# Side-chain substitutions in a minibinder against a Bacillales cytidyltransferase

The target, a cytidyltransferase from Bacillales: MINQKKVLALIPARGGSKSIPKKNIVELYGKPLISWTIEAAINTPEIDKVIVSTDSIEIAQVALEYGAEIQMRPAELAEDSSLVIDTIHYVLKELEKKGEWYDFVTLLEPTAPLRTSEDISSCIRLLCEKSLDSTATFKEADLNPIRAWKIEGNVPTTFIEGAIPWLPRQELPTAHQLNGAVYVTKVEKLLESKKEIIMGNIGAVIMPKERSVDIDDRIDLLMADFIMKKKFEDKE

The starting design, a 74-residue minibinder: SREERRRRLRERHRALLAMLKNLGNSYRYFMEQYELSGSGEEKDIYIRFYRVFEKVFARVMRELAEVEEAMRRA

Predicted structure:
């Protein structure tokens, strides 16, 4: 709770995965992948409820072991074509049936295990302090748009007309991208949305690239494990 | 510092209380699903959840007692 506003943390975790079987519960630094996100959410003082939404009994059992509240969702909301906004609407409807209301939803993807409770808190506080509709975490872009190309047939052109991709990095304007780690949005805006999870007046919290890992494949998992080993060993 | 340690203890205490609340809500949800289930296979799934609930509850209660004792000494 912040300024008498109630905050829901929603952790969507479907059982299906194409890149890593059972990705949301694969081991990362000695614990299931989802456990890092659950712990970050529970340790965030502004969050009033932490829900893992899943179609998987196995994921639900793991999430329960790490202290999250569980909501089972219909299989139709766990298909590859399913939109995350539809899961948000389902969760909010189920809570409404129990007479529970929230002012903000904090969406936390399990695939961003290096985001912390401080990153979450920063997004929630920024939204309230600046009276925004949404906040999200960003990183410095992996590819500067000035260096991007489009190829039609075998003909390359710069993605931005007139760009000079060979400019030294120091001469390029800084570009940012969403890192998928934290999204915070007003419930009133989410209820009107068909596809978007951030909208309106949007604020940004910038995260370091080294904590902006998004787990898609085994290489990402190995990189995250390495970064965590260095981080915790340096603190010993 | 003692002040930093006291702050970390308060934060952990809040997190443990939140975990108990989450466990209670999930327990009620799965009890409702158990009562509505129509097959033995579905009931076996909920029996596995009961075992997990028992283990997690005992662990959280033990850690909560340890943190509360540490807070009294801090």
């Amino acid at each position: 709770m912040i300024n008498q506003k109630k905050v829901l943390a929603l952790i969507p975790a479907r059982g299906g995965s194409k890149s890593i079987p059972k990705k949301n519960i694969v081991e990362l630094y000695g614990k299931p992948l989802i456990s890092w996100t659950i712990e970050a959410a529970i340790n965030t003082p502004e969050i009033d409820k932490v829900i893992v939404s899943t179609d998987s009994i196995e994921i639900a059992q793991v999430a329960l072991e790490y202290g999250a509240e569980i909501q089972m969702r219909p299989a139709e909301l766990a298909e590859d074509s399913s939109l995350v906004i539809d899961t948000i609407h389902y969760v909010l409807k189920e809570l409404e049936k129990k007479g529970e209301w929230y002012d903000f939803v904090t969406l936390l993807e399990p695939t961003a295990p290096l985001r912390t409770s401080e990153d979450i808190s920063s997004c929630i506080r920024l939204l309230c302090e600046k009276s925004l509709d949404s906040t999200a975490t960003f990183k410095e872009a992996d590819l500067n748009p000035i260096r991007a190309w489009k190829i039609e047939g075998n003909v390359p052109t710069t993605f931005i007309e007139g760009a000079i991709p060979w400019l030294p990095r120091q001469e390029l304007p800084t570009a940012h991208q969403l890192n998928g780690a934290v999204y915070v949005t007003k419930v009133e805006k989410l209820l009107e949305s068909k596809k978007e999870i951030i909208m309106g007046n949007i604020g940004a919290v910038i995260m370091p690239k080294e904590r902006s890992v998004d787990i898609d494949d085994r290489i990402d998992l190995l990189m995250a494990d390495f970064i965590m080993k260095k981080k915790f060993e340096d603190k010993e | 510092s003692r002040e930093e340690r006291r702050r970390r203890l308060r934060e952990r205490h809040r997190a443990l209380l939140a975990m108990l609340k989450n466990l209670g809500n999930s327990y009620r949800y799965f009890m409702e699903q158990y009562e509505l289930s129509g097959s033995g296979e579905e009931k076996d799934i909920y029996i596995r959840f009961y075992r997990v609930f028992e283990k997690v509850f005992a662990r959280v209660m033990r850690e909560l007692a340890e943190v509360e004792e540490a807070m009294r000494r801090a």

The site centered on a target helix carrying I57, A60, Q61, L64 and E65, and the loop and strand that followed, from G67 to M72. It offered hydrophobic side chains and exposed backbone. Binder helix 1 lay mainly along the loop and strand, while helix 2 faced the target helix.

All structures and effects on binding were computed, not measured. Each variant was compared with the parent sequence, meaning the best design up to that point. Residues belong to the binder unless marked as the target's.

## 1. R14→K and N22→V

R14 rested on target P45, while N22 hydrogen-bonded to the backbone of target G67 and touched target A68 and E69. The pair was predicted to be deleterious, and the binder could not be placed reliably. Valine's side chain cannot hydrogen-bond, a plausible cost, though K14 may have contributed.

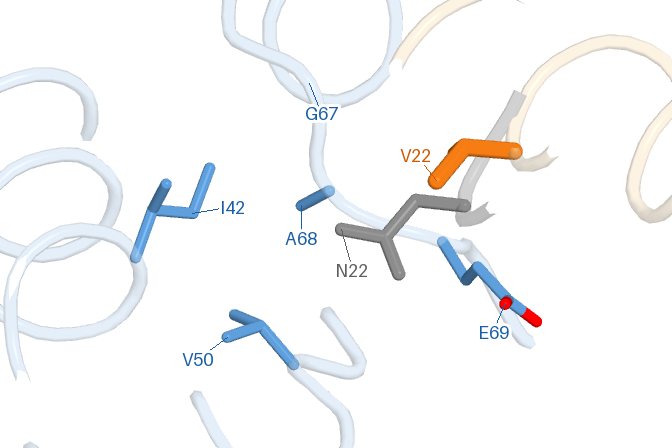
N22→V near target G67, A68 and E69, with the old side chain gray, the new one orange and target residues blue. These views use one predicted model apiece and draw its polar contacts as dashes; the text counts only contacts that most of the models share.

## 2. F30→Y

F30 lay against target I70. Adding a hydroxyl to its ring was computed to be unfavorable. No dependable pose emerged, but a longer, more polar side chain may have suited these hydrophobic surroundings poorly.

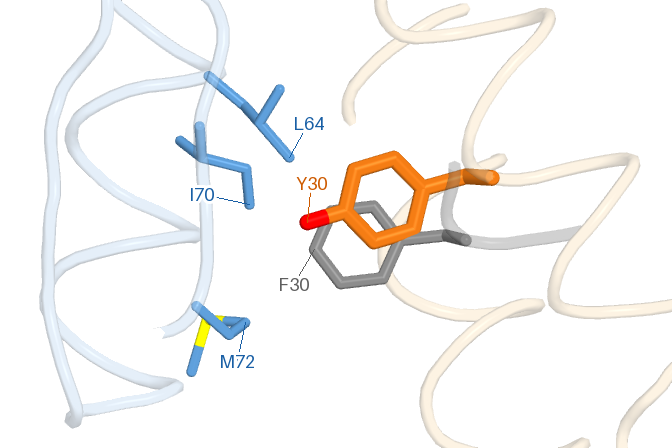
F30→Y with target L64, I70 and M72.

## 3. V56→H

V56 contacted target E65. Histidine here was predicted to be deleterious. It kept that contact, and K21 gained a hydrogen bond to the backbone of target D48, but F30 left target I70. The bulkier ring may have shifted the binder.

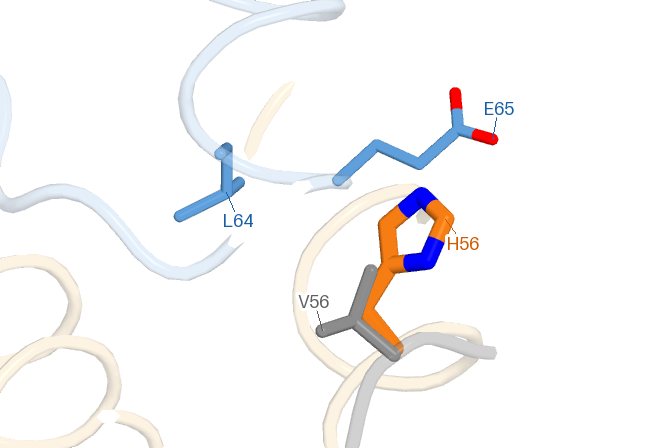
V56→H beside target L64 and E65.

## 4. R48→N and V56→R

R48 grazed target Q61, and V56 sat against target E65. Together, the substitutions were computed to be strongly unfavorable and left the binding geometry uncertain. Arginine may have been too large for position 56, although its effect was not isolated.

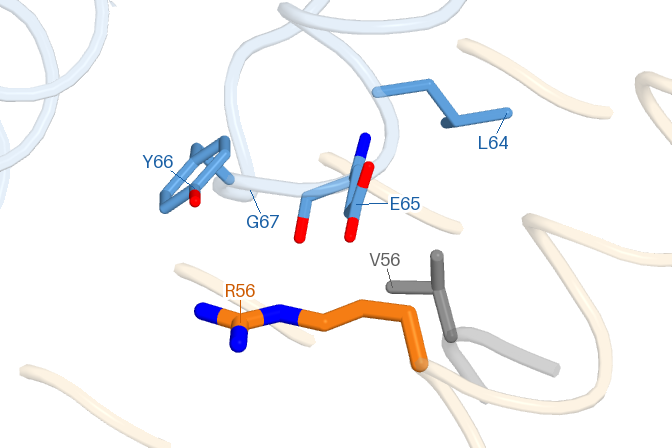
V56→R with target L64, E65, Y66 and G67.

## 5. R48→H and R59→Y

R48 only brushed target Q61, whereas R59 hydrogen-bonded to the backbone of target E65. The predicted effect was neutral, and the parent sequence stayed. H48 still brushed target Q61, Y59 found no lasting partner, and Y29 lost target M72. The R59 bond therefore seemed dispensable.

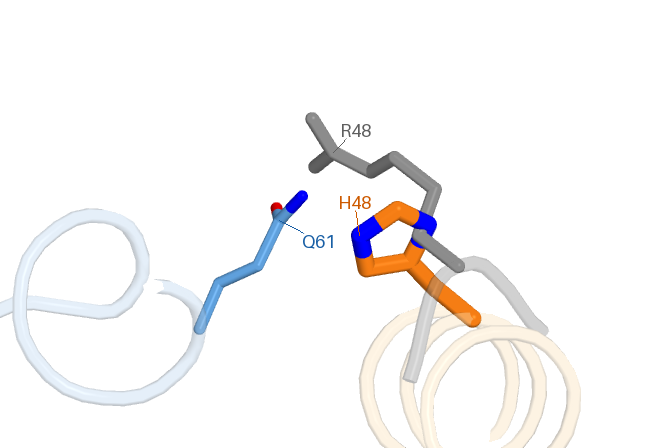
R48→H beside target Q61.

## 6. S26→Y and V56→Y

S26 hydrogen-bonded to the backbone of target I70, and V56 touched target E65. The double tyrosine variant was predicted to be strongly deleterious, with no reliable placement. Large rings in place of small side chains probably held the surfaces apart.

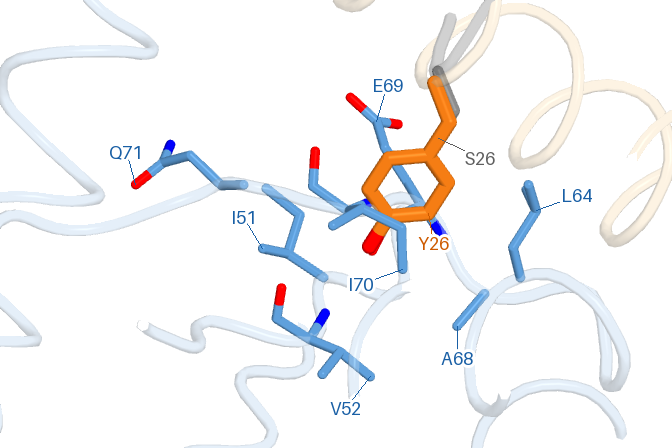
S26→Y, overlaid on the parent sequence's pose, near target L64, A68, E69 and I70.

## 7. S26→V

This substitution changed only the serine bonded to the backbone of target I70. It was computed to be strongly unfavorable, and the pose was again uncertain. Valine removes the hydroxyl and adds a branch, so lost hydrogen bonding, crowding or both could explain the result.

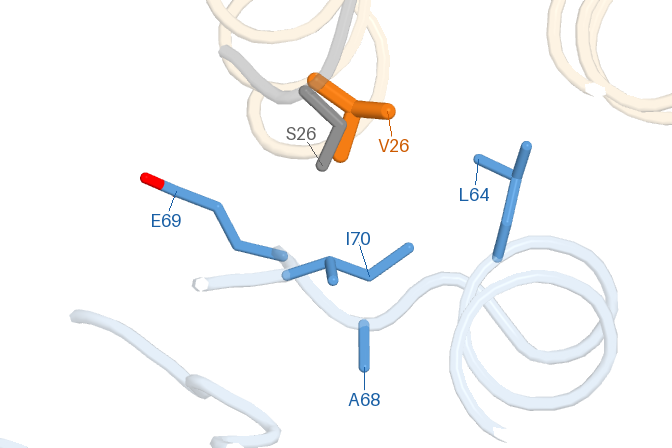
S26→V among target L64, A68, E69 and I70.

## 8. R48→Q

R48 made glancing contact with target Q61. Glutamine was predicted to be neutral and was not kept. It touched the same residue just as lightly, suggesting that the positive charge contributed little.

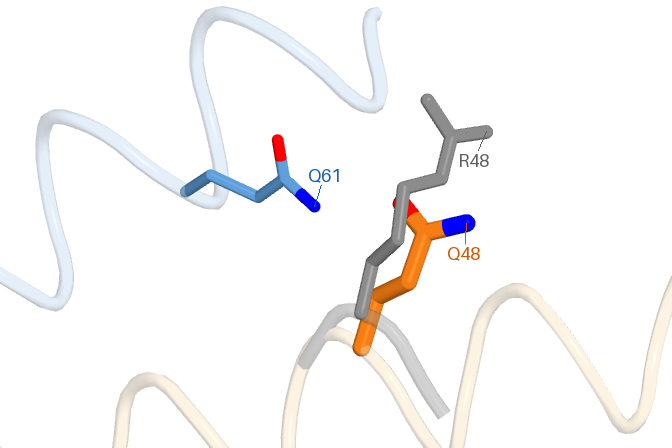
R48→Q next to target Q61.

## 9. V56→T

Threonine replaced the valine resting on target E65. The change was predicted to be beneficial, and this variant became the parent sequence. T56 kept the same partner, so the contacts did not explain the gain. Threonine preserves valine's compact shape, and its hydroxyl may have better suited a polar neighbor.

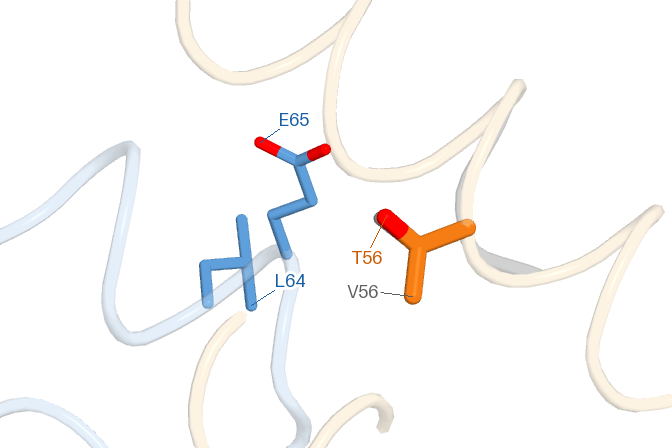
V56→T beside target L64 and E65.

## 10. N25→M and Y34→F

N25 lay against target E69 and hydrogen-bonded to it, while Y34 skimmed target I57. This combination was computed to be unfavorable. M25 still touched target E69 but lacked the bond, and F34 made no persistent contact. Either loss could have mattered.

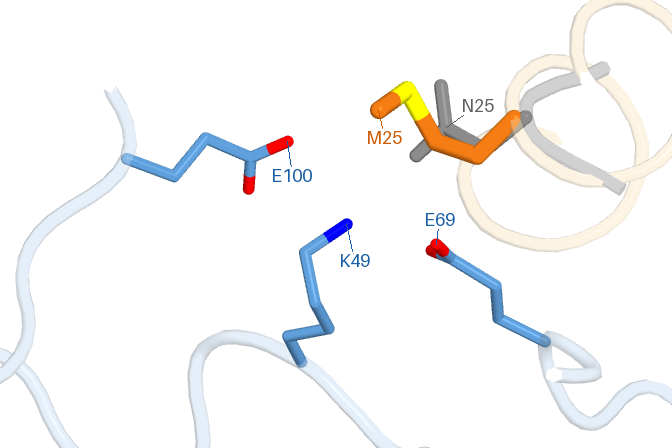
N25→M with target K49, E69 and E100.

## 11. F30→I

In the current parent sequence, F30 had no stable contact with the target. Isoleucine was predicted to be strongly beneficial and was carried forward.

I30 settled against target L64, F49 gained target L64 and I70, and K21 hydrogen-bonded to the backbone of target D48. Meanwhile, N22 lost target E69 and L23 lost target L64. A smaller aliphatic side chain probably let the hydrophobic surfaces fit together better than phenylalanine or tyrosine had.

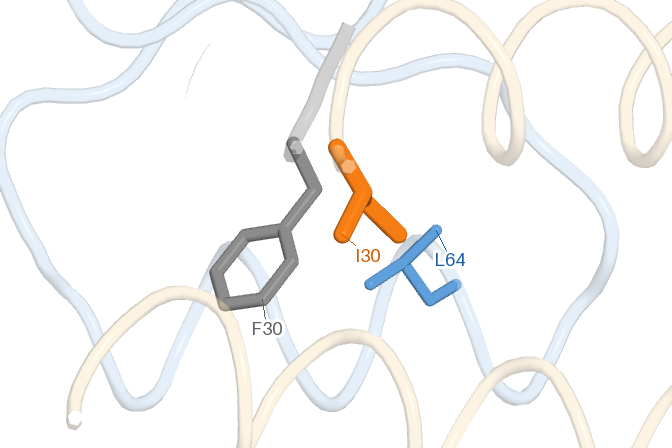
F30→I beside target L64.

## 12. E32→P and R48→H

E32 formed a salt bridge with target K98, and R48 grazed target I57 and Q61. The computed effect was strongly unfavorable. The bridge disappeared, as did the K21 bond and the contacts of I30 with target L64 and F49 with target M72. Gains, including a hydrogen bond from H48 to target Q61, did not compensate. Proline was the likelier cause, since it disrupts helices and H48 had appeared in a neutral variant.

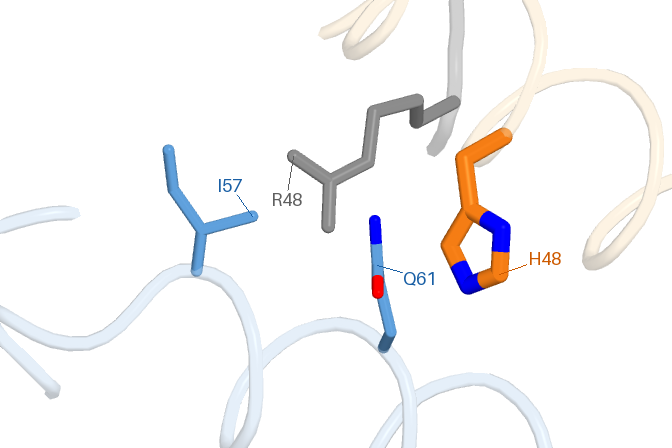
R48→H with target I57 and Q61.

## 13. A15→Y and F49→N

A15 scarcely reached target I42 and N43, whereas F49 covered target I57, A60, Q61, L64, I70 and M72. The variant was predicted to be deleterious. Y15 lay against target E39, I42 and N43, but N49 retained only target L64, and R14 and M19 lost target P45 and I42, respectively. New peripheral contacts apparently could not replace a central hydrophobic ring.

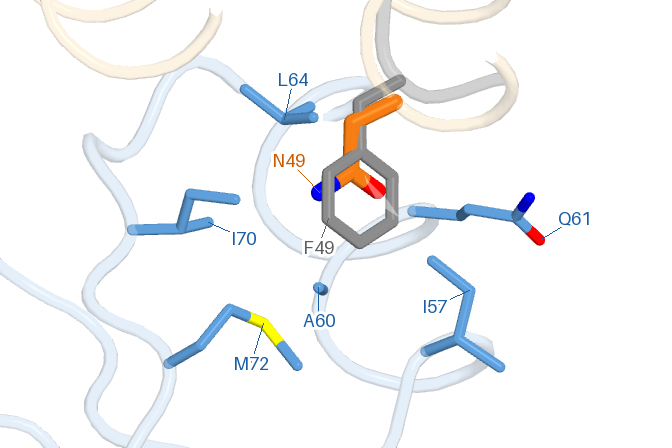
F49→N among target I57, A60, Q61, L64, I70 and M72.

## 14. M19→Y and V52→N

M19 touched target I42 and G67, and V52 rested on target Q61, L64 and E65. Replacing both was computed to be strongly unfavorable. Y19 traded target I42 for target Y66 and a bond to the backbone of target E65, while N52 merely skimmed target Q61. The R14 and K21 contacts also vanished. Lost hydrophobic packing at either substituted position may have been responsible.

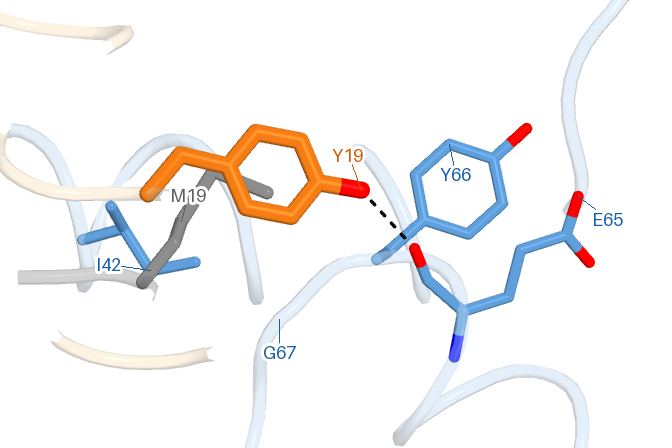
M19→Y with target I42, E65, Y66 and G67.

## 15. M19→S and N25→Y

M19 spanned target I42 and G67, while N25 hydrogen-bonded to target E69. These substitutions were predicted to be deleterious. S19 hardly reached its old partners, and Y25 leaned on target K49 and E69 without the bond. N22 switched its backbone partner from target G67 to target V50. Serine may have been too short, though tyrosine could have shared the cost.

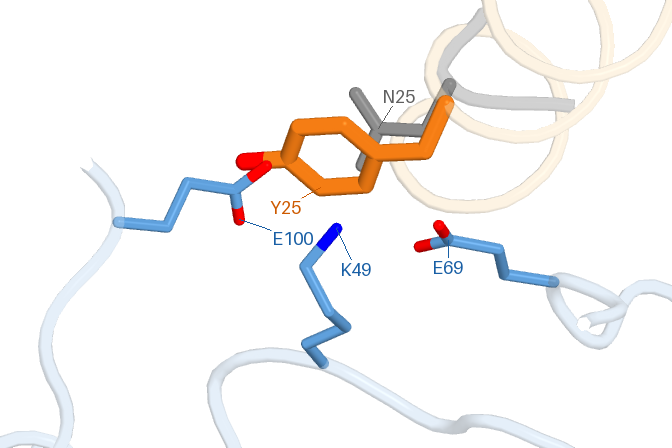
N25→Y near target K49, E69 and E100.

## 16. N25→G and F53→W

N25 was bonded to target E69, and F53 no longer had a consistent target partner. The pair was computed to be favorable and entered the parent sequence. W53 reached target L64, G25 only brushed target K49 and E69, and N22 added contacts with target V50 and E69, including a bond to the former's backbone. Tryptophan's reach, the room left by glycine, or both may have helped.

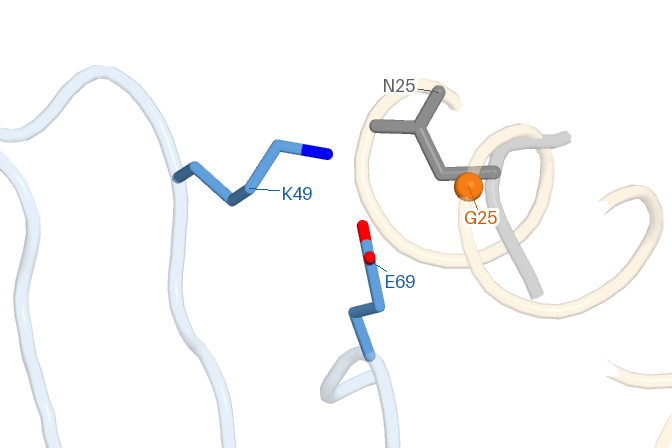
N25→G beside target K49 and E69.

## 17. K21→R

K21 hydrogen-bonded to the backbone of target D48. Arginine was predicted to be neutral, leaving the parent sequence unchanged. R21 only grazed target I47 and D48, which suggested that the bond added little.

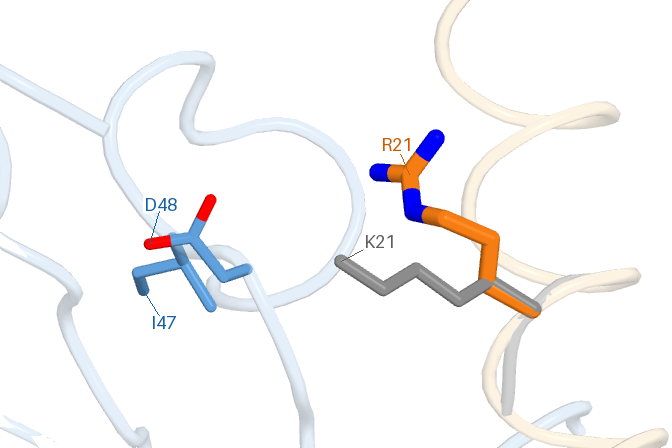
K21→R with target I47 and D48.

## 18. R48→E

R48 lightly touched target I57 and Q61. Reversing its charge was computed to make little difference, and the substitution was not kept. E48 skimmed target Q61, consistent with a tolerant position at the rim.

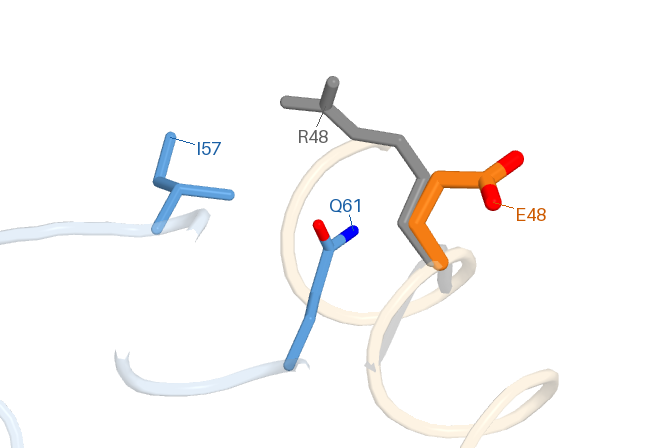
R48→E near target I57 and Q61.

## What this target wants from a binder

The best design was variant 16: SREERRRRLRERHRALLAMLKNLGGSYRYIMEQYELSGSGEEKDIYIRFYRVWEKTFARVMRELAEVEEAMRRA

It carried N25→G, F30→I, F53→W and V56→T, and was predicted to be far more favorable than the start, with a confidently modelled interface.

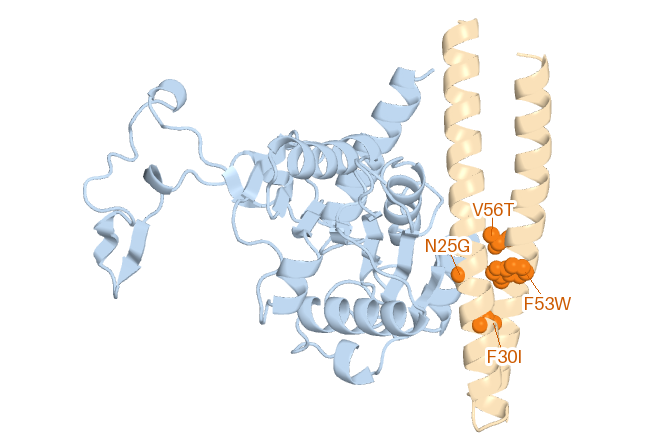
The final complex, with the target pale blue, the binder pale orange and side chains that differ from the start as orange spheres.

The predictions favored a hydrophobic center around target L64, with a branched aliphatic residue at 30, aromatic rings at 49 and 53, and valine at 52. Methionine at 19 extended the packing to target I42. Of these positions, only 30 was tested alone.

Near the target backbone, they favored small polar side chains. In the final model, N22 hydrogen-bonded to the backbone of target V50 and G67, S26 to that of target A68 and I70, and T56 to that of target L64. E32 paired with target K98, while positions 21, 48 and 59 appeared more tolerant.

The predictions argued against tyrosine at 30, valine at 26 and bulk at 56. With less certainty, because the substitutions came in pairs, they also disfavored asparagine at 49 or 52, large side chains at 25 or 26, replacement of M19 or N22, and proline within helix 1.